# Fitting a nanobody to a cupin's strands and loops

This site on a cupin domain-containing protein from Actinomycetes poses a mixed chemical problem. One loop carries acidic and basic side chains right beside proline, methionine and leucine, so a binder must cover nonpolar surface while accommodating charges and polar backbone.

Target sequence: MTIVVEFPPGDPGTPPHRHPGPAFGYVLEGEMVFELEGEPPRVLRAGDVFWEPGGDVIHYQDGNHRDDVPVKYTVTMFCDPDKPMLTLVEEDELARRASRRVPA

Starting nanobody: EVQLQESGGGLVQAGGSLRLSCAASGRTDSIFAMGWFRQAPGKEREFVAEIYWEIPATYYADSVKGRFTISRDNAKNTVYLQMNSLKPEDTAVYYCAAALKGDGYFRYWGQGTQVTVSS

Computed backbone of the complex, before any changes:
């Protein structure tokens, strides 16, 4: 399943969440902040790719790095289409998992 | 349990527009996400659009991005699909679906509404 995601300038993106399965992405326009639990955040630009394993891994950031242009990217998910594409991570679990984050 | 009722389907010429509605009733206070799916004859059901109740996130299948808009009215427990620039390949039965917090699946489904786009 392939979707197109677009965030306006300055949008921080989706709150910390999980995906039900593996996903591959390709940045079409602008700049994306990409952070997975266990890895430092990265800035991805048009033409860059990313992947995430899904499952238990928390996806912390997916928002727009820029204040002046939108960001646009595709996501191809390998998951049951009858599952929501994300679930949010509750505050108490975020607190318990915080030490697994890697500073920039 | 949640019950979903779609409405707004019909016959429309290519290039035209339709607006689908899906009213939720029952235990609606636990709704986490709602979506639209469609199934054409002889094909598997496919994802169309998805909206989240507590965050401003919407997602669209690549084939409908820019033509379809999903929206919600939380006070009415209703989700809408505005379909513009319709094409014959959009012809299908459109289903509304809901996922509750903790379910991990779109567990509740409507009966479907037929959309037919003639050339």

All structures and outcomes here are computed rather than measured, with each effect inferred by comparing predicted interfaces. Numbering is sequential along each chain, not by an antibody scheme. Substitutions are always in the binder, and each variant is made from the parent, the best design so far.

Initially, binder Glu50 and Tyr52 hydrogen-bond to the backbone of the target's Met85–Leu86 segment, while binder Phe106 lies against target Asp82, Lys83 and Pro84.

## Along the target's Asp82–Thr87 loop

Problem: Should p.Glu50Arg/p.Phe106Tyr go into the affinity-maturation round?

Solution: No; it is predicted to undermine binding. In the parent, Glu50 bonds to the backbone of target Met85, and Phe106 to that of target Asp82. The variant has no reliable pose, so the charge reversal is a suspect but cannot be singled out.

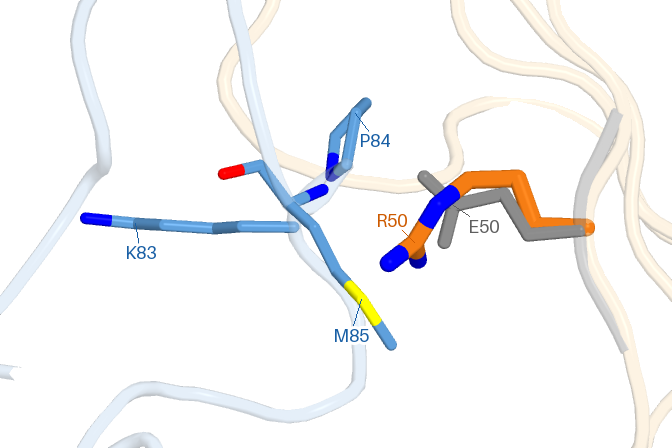
The p.Glu50Arg substitution is overlaid on the parent's pose, with the old side chain gray, the new one orange, and target Lys83, Pro84 and Met85 blue. Dashes in these pictures mark polar contacts in a single prediction; the discussion ignores those that don't recur across predictions.

Problem: Would swapping the parent for p.Glu50Asp improve our hit?

Solution: No, it is a predicted setback, and its placement is uncertain. Aspartate keeps the charge but is one methylene shorter, suggesting that reach to the target's Met85 backbone matters.

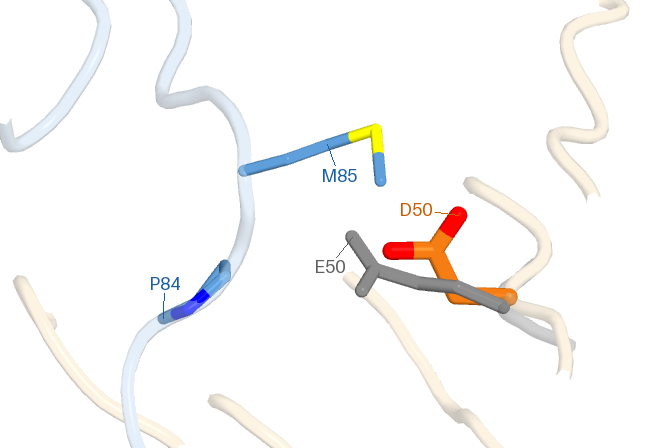
Here p.Glu50Asp appears beside target Pro84 and Met85.

Problem: The p.Tyr52Arg/p.Tyr105His variant and the parent bind about equally. True or false?

Solution: False; the variant is predicted to bind far worse. The parent's Tyr52 combines backbone hydrogen bonds with packing against target Leu86, and its Tyr105 rests on target Asp82 and Lys83. No dependable complex emerges to show which replacement matters more.

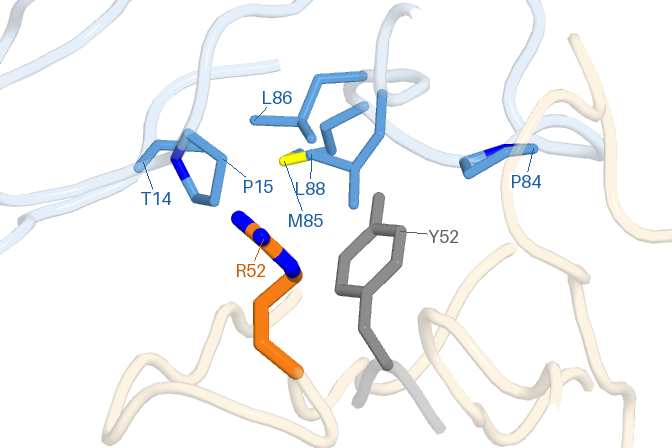
The view shows p.Tyr52Arg with target Pro84, Met85, Leu86 and neighbors.

Problem: Does p.Phe32Val/p.Tyr59Asn strengthen or weaken the complex?

Solution: It greatly weakens the modelled complex, leaving the pose unresolved. Binder Phe32 had covered target Leu86 and Thr87, while binder Tyr59 spanned target Ile3, Val5, Met85 and Leu86. Shrinking both rings probably sacrifices that packing.

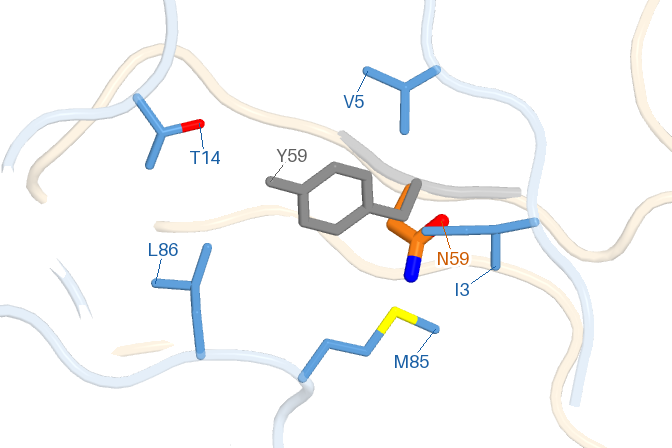
The overlay shows p.Tyr59Asn among target Ile3, Val5, Thr14, Met85 and Leu86.

Problem: Does p.Gly104Ser retain less affinity than the parent?

Solution: Yes, it is predicted to retain less. Binder Gly104 only grazes target Lys83 and Pro84, and the variant cannot be placed reliably, so the contacts do not explain the loss.

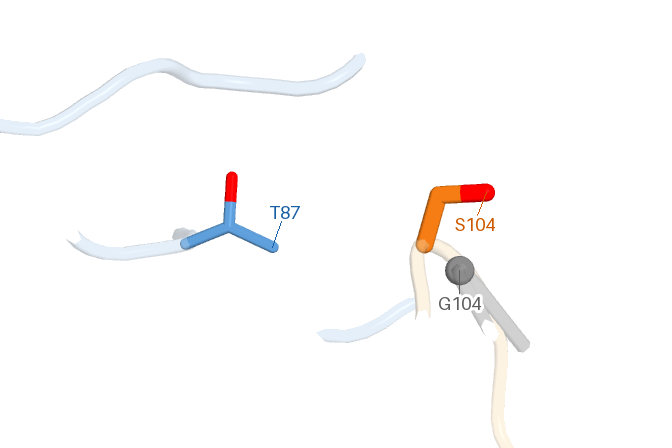
Here p.Gly104Ser appears with target Thr87.

## The charged patch and the nonpolar flank

Problem: Should p.Phe32Tyr/p.Tyr105Arg enter affinity maturation?

Solution: Yes; it is predicted to boost binding and becomes the parent. In CDR3, Arg105 keeps tyrosine's packing and adds salt bridges to target Asp80 and Asp82, plausibly outweighing repulsion from target Lys83. In CDR1, the ring at 32 shifts from target Leu86 and Thr87 to Pro84. Either substitution could contribute.

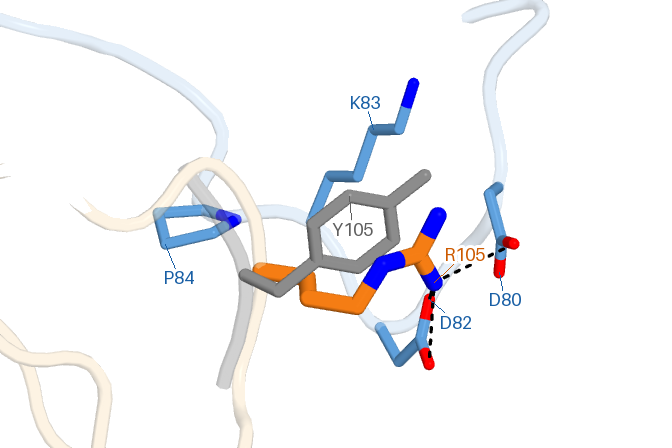
The view shows p.Tyr105Arg with target Asp80, Asp82, Lys83 and Pro84.

Problem: Would replacing the parent with p.Tyr52Met/p.Arg105Ile improve our hit?

Solution: No, the prediction is a setback. Binder Met52 lacks tyrosine's bonds to the target's Met85 and Leu86 backbone, and binder Ile105 cannot form salt bridges. The binder's Tyr32 gains hydrogen bonds to target Leu86 and Leu88, apparently without compensating.

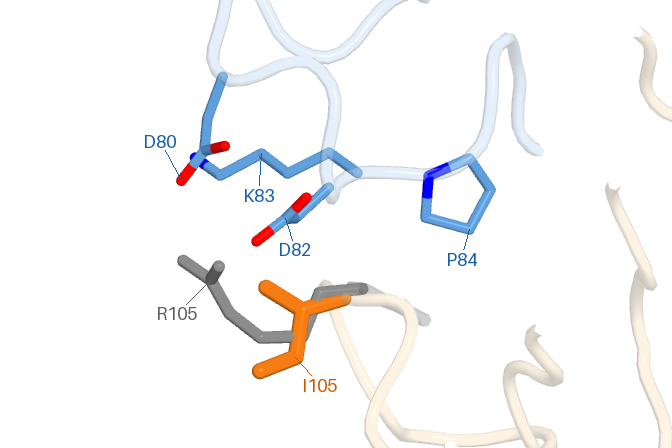
Here p.Arg105Ile appears beside target Asp80, Asp82, Lys83 and Pro84.

Problem: The p.Arg105Gly/p.Phe106Tyr variant binds about as well as the parent. True or false?

Solution: False; its computed binding is worse. Binder Tyr106 keeps phenylalanine's contacts, but Gly105 gives up the bridges to target Asp80 and Asp82, a plausible though unisolated cause. Binder Lys65 also leaves target Val4.

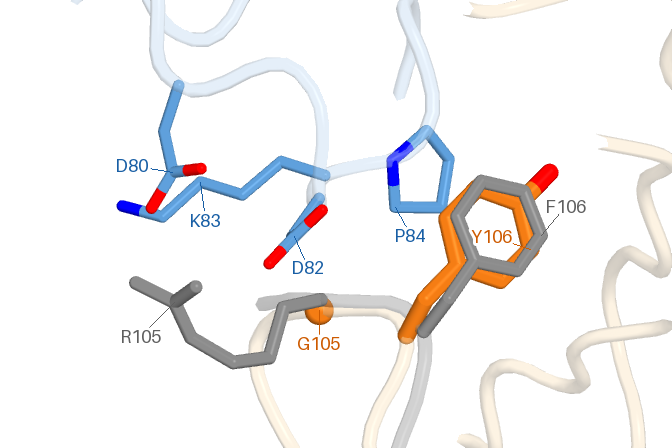
Both substitutions of p.Arg105Gly/p.Phe106Tyr are drawn with target Asp80, Asp82, Lys83 and Pro84.

Problem: Does p.Ile55Thr/p.Gly104Asp strengthen or weaken the complex?

Solution: It strengthens the predicted complex, and both substitutions carry forward. Binder Thr55 touches target Pro15 and Leu88 as isoleucine did, and binder Asp104 merely brushes target Lys83 and Pro84. Elsewhere, binder Tyr32 gains packing against target Thr87, while binder Ala99 and Arg105 lose theirs against target Pro84 and Asp82, respectively. These shifts offer no clear explanation.

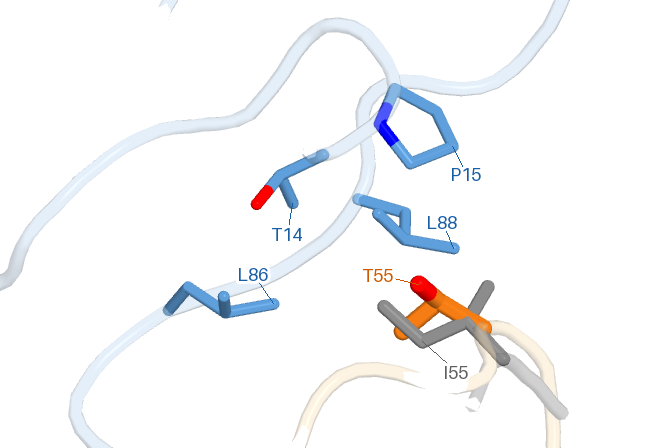
The view shows p.Ile55Thr with target Thr14, Pro15, Leu86 and Leu88.

## Aromatic contacts around target Pro84 and Leu86

Problem: Does p.Tyr32Asp retain less affinity than the parent?

Solution: Yes, its predicted affinity is lower. Binder Tyr32 lay against target Pro84 and Thr87, whereas aspartate makes no lasting contact. A short, charged side chain seems a poor replacement for the ring's broad face.

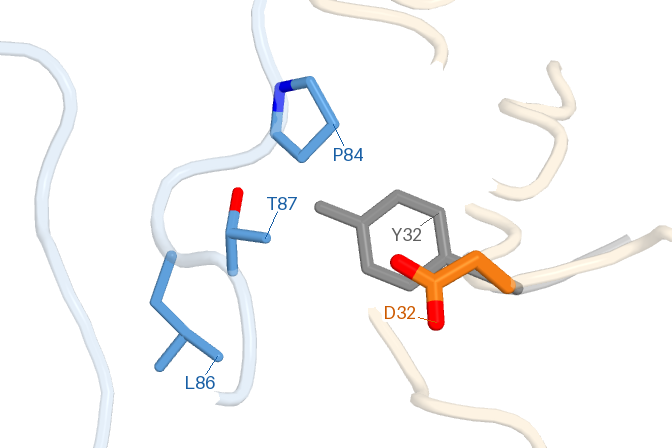
Here p.Tyr32Asp appears with target Pro84, Leu86 and Thr87.

Problem: Does p.Tyr59Phe/p.Phe106Ile belong in the affinity-maturation round?

Solution: No; it is expected to undermine binding severely. Binder position 59 loses the hydroxyl available to bond with target Thr14, and 106 loses the ring covering target Asp82 through Pro84. Both may matter, but the variant's geometry is too uncertain to tell.

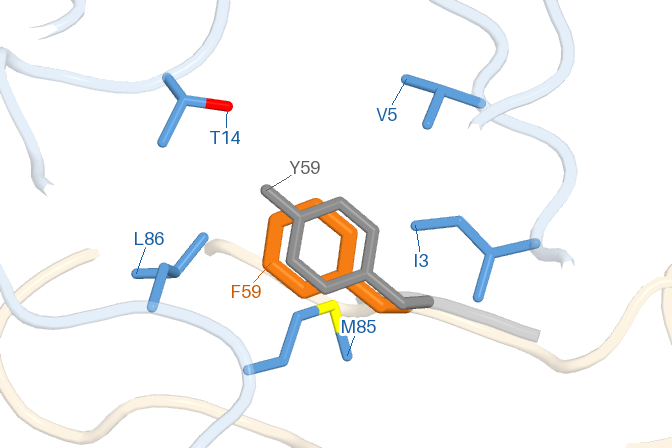
The view shows p.Tyr59Phe with target Ile3, Val5, Thr14, Met85 and Leu86.

Problem: Would trading the parent for p.Glu54Trp/p.Phe106Lys improve our hit?

Solution: No, it is a large predicted setback. Binder Trp54 gains packing against target Pro15 and Leu88, but binder Lys106 loses phenylalanine's packing and its backbone bond to target Asp82. Despite gains elsewhere, the binder's Arg45 bridge to target Asp82 and Glu50 bond to target Met85 also vanish, suggesting a loosened hold on the loop.

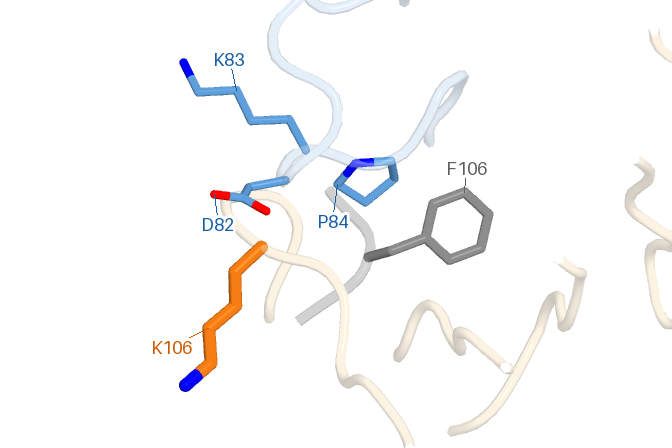
With the parent overlaid on the new pose, p.Phe106Lys appears beside target Asp82, Lys83 and Pro84.

Problem: The p.Tyr52Phe/p.Ala99Gly variant matches the parent's binding. True or false?

Solution: False; predicted binding is far worse, with no trustworthy pose. Phenylalanine lacks the hydroxyl that binder Tyr52 offers the target's Met85 and Leu86 backbone. Binder Ala99 only skims target Pro84, but glycine could loosen CDR3, so the blame remains unassigned.

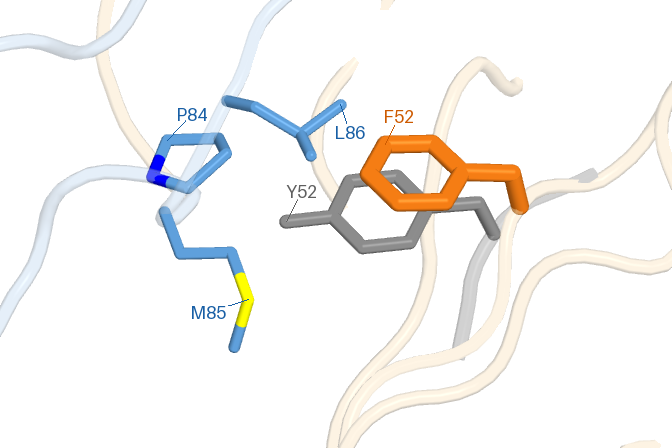
Here p.Tyr52Phe appears with target Pro84, Met85 and Leu86.

Problem: Does p.Tyr32Ile/p.Phe106Tyr strengthen or weaken the complex?

Solution: It weakens the modelled complex. Binder Tyr106 again preserves the old contacts, while Ile32 loses those with target Pro84 and Thr87. The missing ring at 32 is the likelier cause.

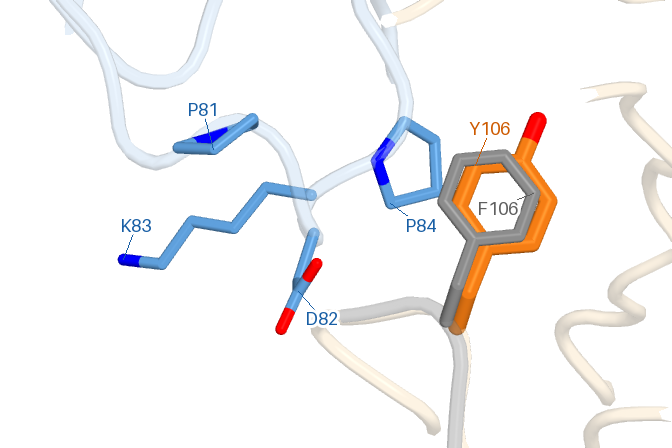
The view shows p.Phe106Tyr with target Pro81, Asp82, Lys83 and Pro84.

## CDR2 and the base of CDR3

Problem: Does p.Tyr32Val/p.Glu50Trp retain less affinity than the parent?

Solution: Yes, far less is predicted, and no clear binding mode emerges. Valine removes the ring at 32, and bulky tryptophan probably cannot reproduce binder Glu50's bond to target Met85.

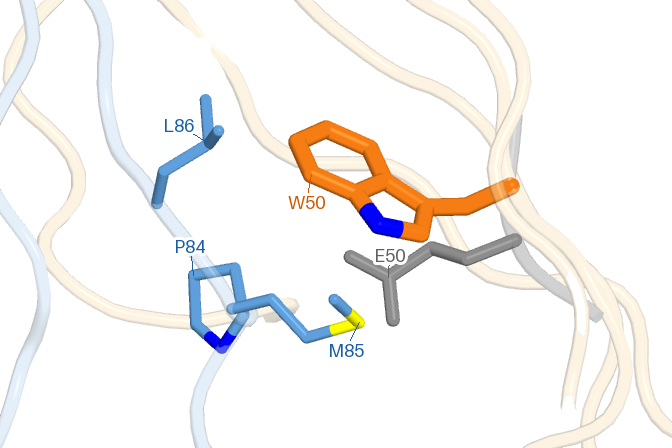
Here p.Glu50Trp appears beside target Pro84, Met85 and Leu86.

Problem: Should p.Glu50Leu/p.Ala99Leu advance to affinity maturation?

Solution: No; computed binding falls sharply and the pose is uncertain. A leucine side chain at 50 cannot hydrogen-bond to target Met85, and one at 99 might crowd target Pro84.

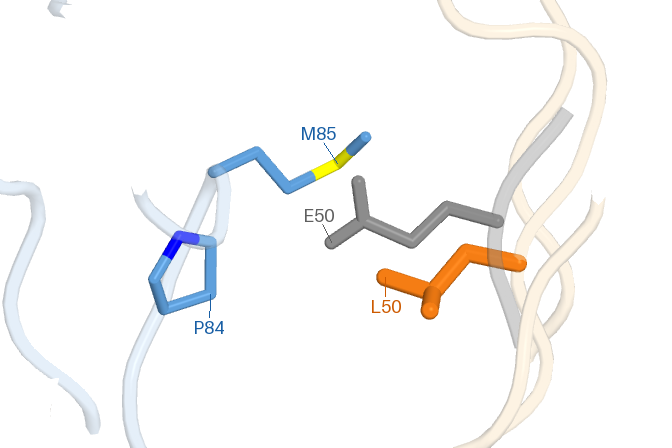
The view shows p.Glu50Leu with target Pro84 and Met85.

Problem: Would adopting p.Ala99Ser/p.Phe106Leu improve our hit?

Solution: No, it is a major predicted setback. Binder position 99 stays marginal, while Leu106 loses the ring's packing and the backbone bond to target Asp82. Binder Glu50 and Tyr52 both lose their bonds to target Met85. New links, including binder Arg107 to the target's Pro81 and Lys83 backbone, apparently cannot compensate.

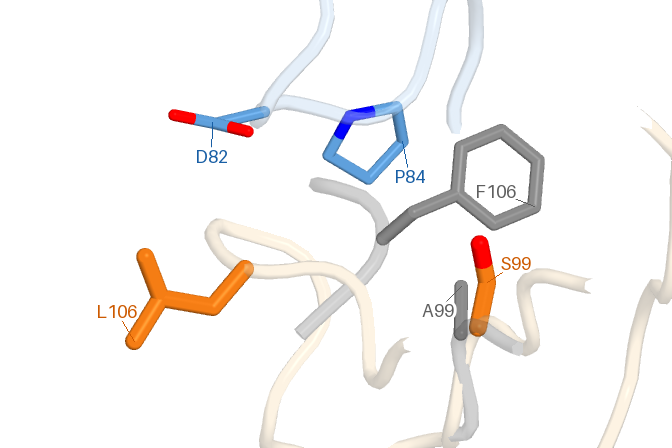
With the parent overlaid on the new pose, p.Ala99Ser/p.Phe106Leu appears beside target Asp82 and Pro84.

Problem: The p.Glu50Asp/p.Thr55Leu variant and the parent bind about equally. True or false?

Solution: False; the variant is expected to bind far worse and has no settled placement. Shortening binder Glu50 was already unfavorable alone. Whether leucine at 55, by target Pro15 and Leu88, adds harm is unresolved.

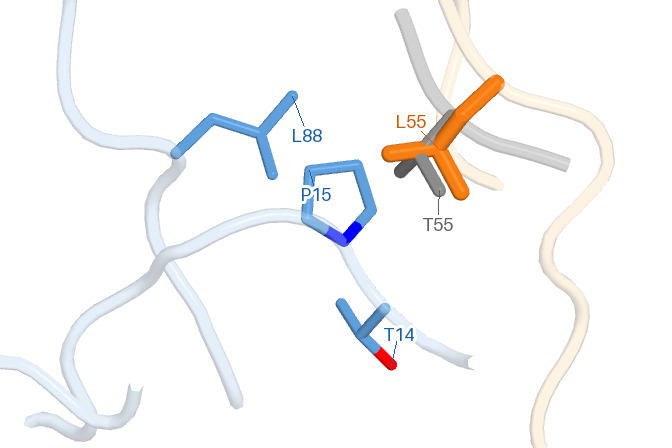
Here p.Thr55Leu appears with target Thr14, Pro15 and Leu88.

Problem: Does p.Ala57His strengthen or weaken the complex?

Solution: It greatly strengthens the predicted complex and is kept. Binder Ala57 made no stable contact, whereas histidine rests against target Phe7, Asp11 and Gly13 and hydrogen-bonds to Asp11. Its polar ring seems well suited to this partly aromatic, partly acidic patch. Meanwhile, binder Asp104 gains a salt bridge to target Lys83, and binder Tyr59 leaves target Val5.

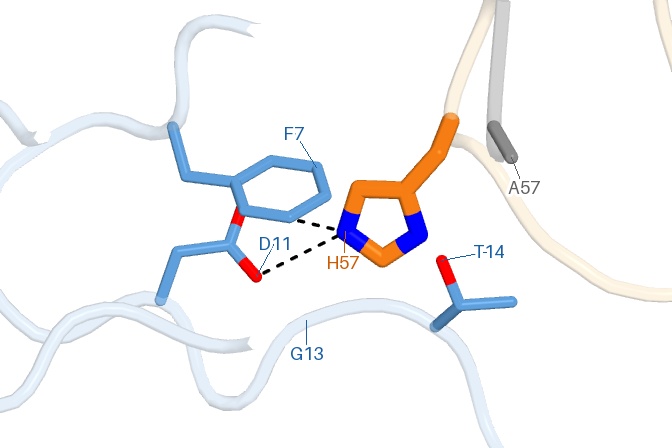
The view shows p.Ala57His with target Phe7, Asp11, Gly13 and Thr14.

## The whole interface

The best design, p.Phe32Tyr/p.Ile55Thr/p.Ala57His/p.Gly104Asp/p.Tyr105Arg, has a confidently modelled interface and is predicted to bind far better than the start.

Final sequence: EVQLQESGGGLVQAGGSLRLSCAASGRTDSIYAMGWFRQAPGKEREFVAEIYWETPHTYYADSVKGRFTISRDNAKNTVYLQMNSLKPEDTAVYYCAAALKGDDRFRYWGQGTQVTVSS

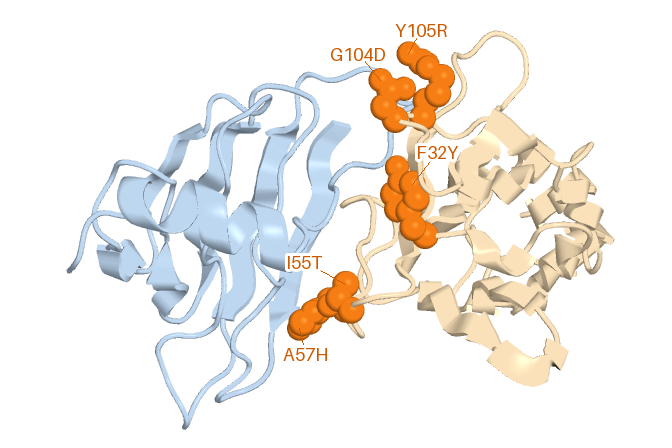
The final complex shows the target in pale blue, the binder in pale orange, and side chains changed from the start as orange spheres.

The predictions favor a binder that holds the target's Asp82–Leu86 segment through both backbone bonds and packing, with glutamate at binder position 50, tyrosine at 52 and phenylalanine at 106. Around this core, they favor an aromatic ring at 32, tyrosine at 59 and histidine at 57, the only substitution to give a gain on its own. Binder Arg105 and Asp104 complement target Asp80 and Lys83, although each arrived with a partner substitution.

The predictions argue most directly against shortening Glu50, putting aspartate at 32 or serine at 104. Paired substitutions also caution against removing the hydroxyls at 52 and 59 or the ring at 106. Extra contacts at the rim do not appear to repay a lost hold on the central loop.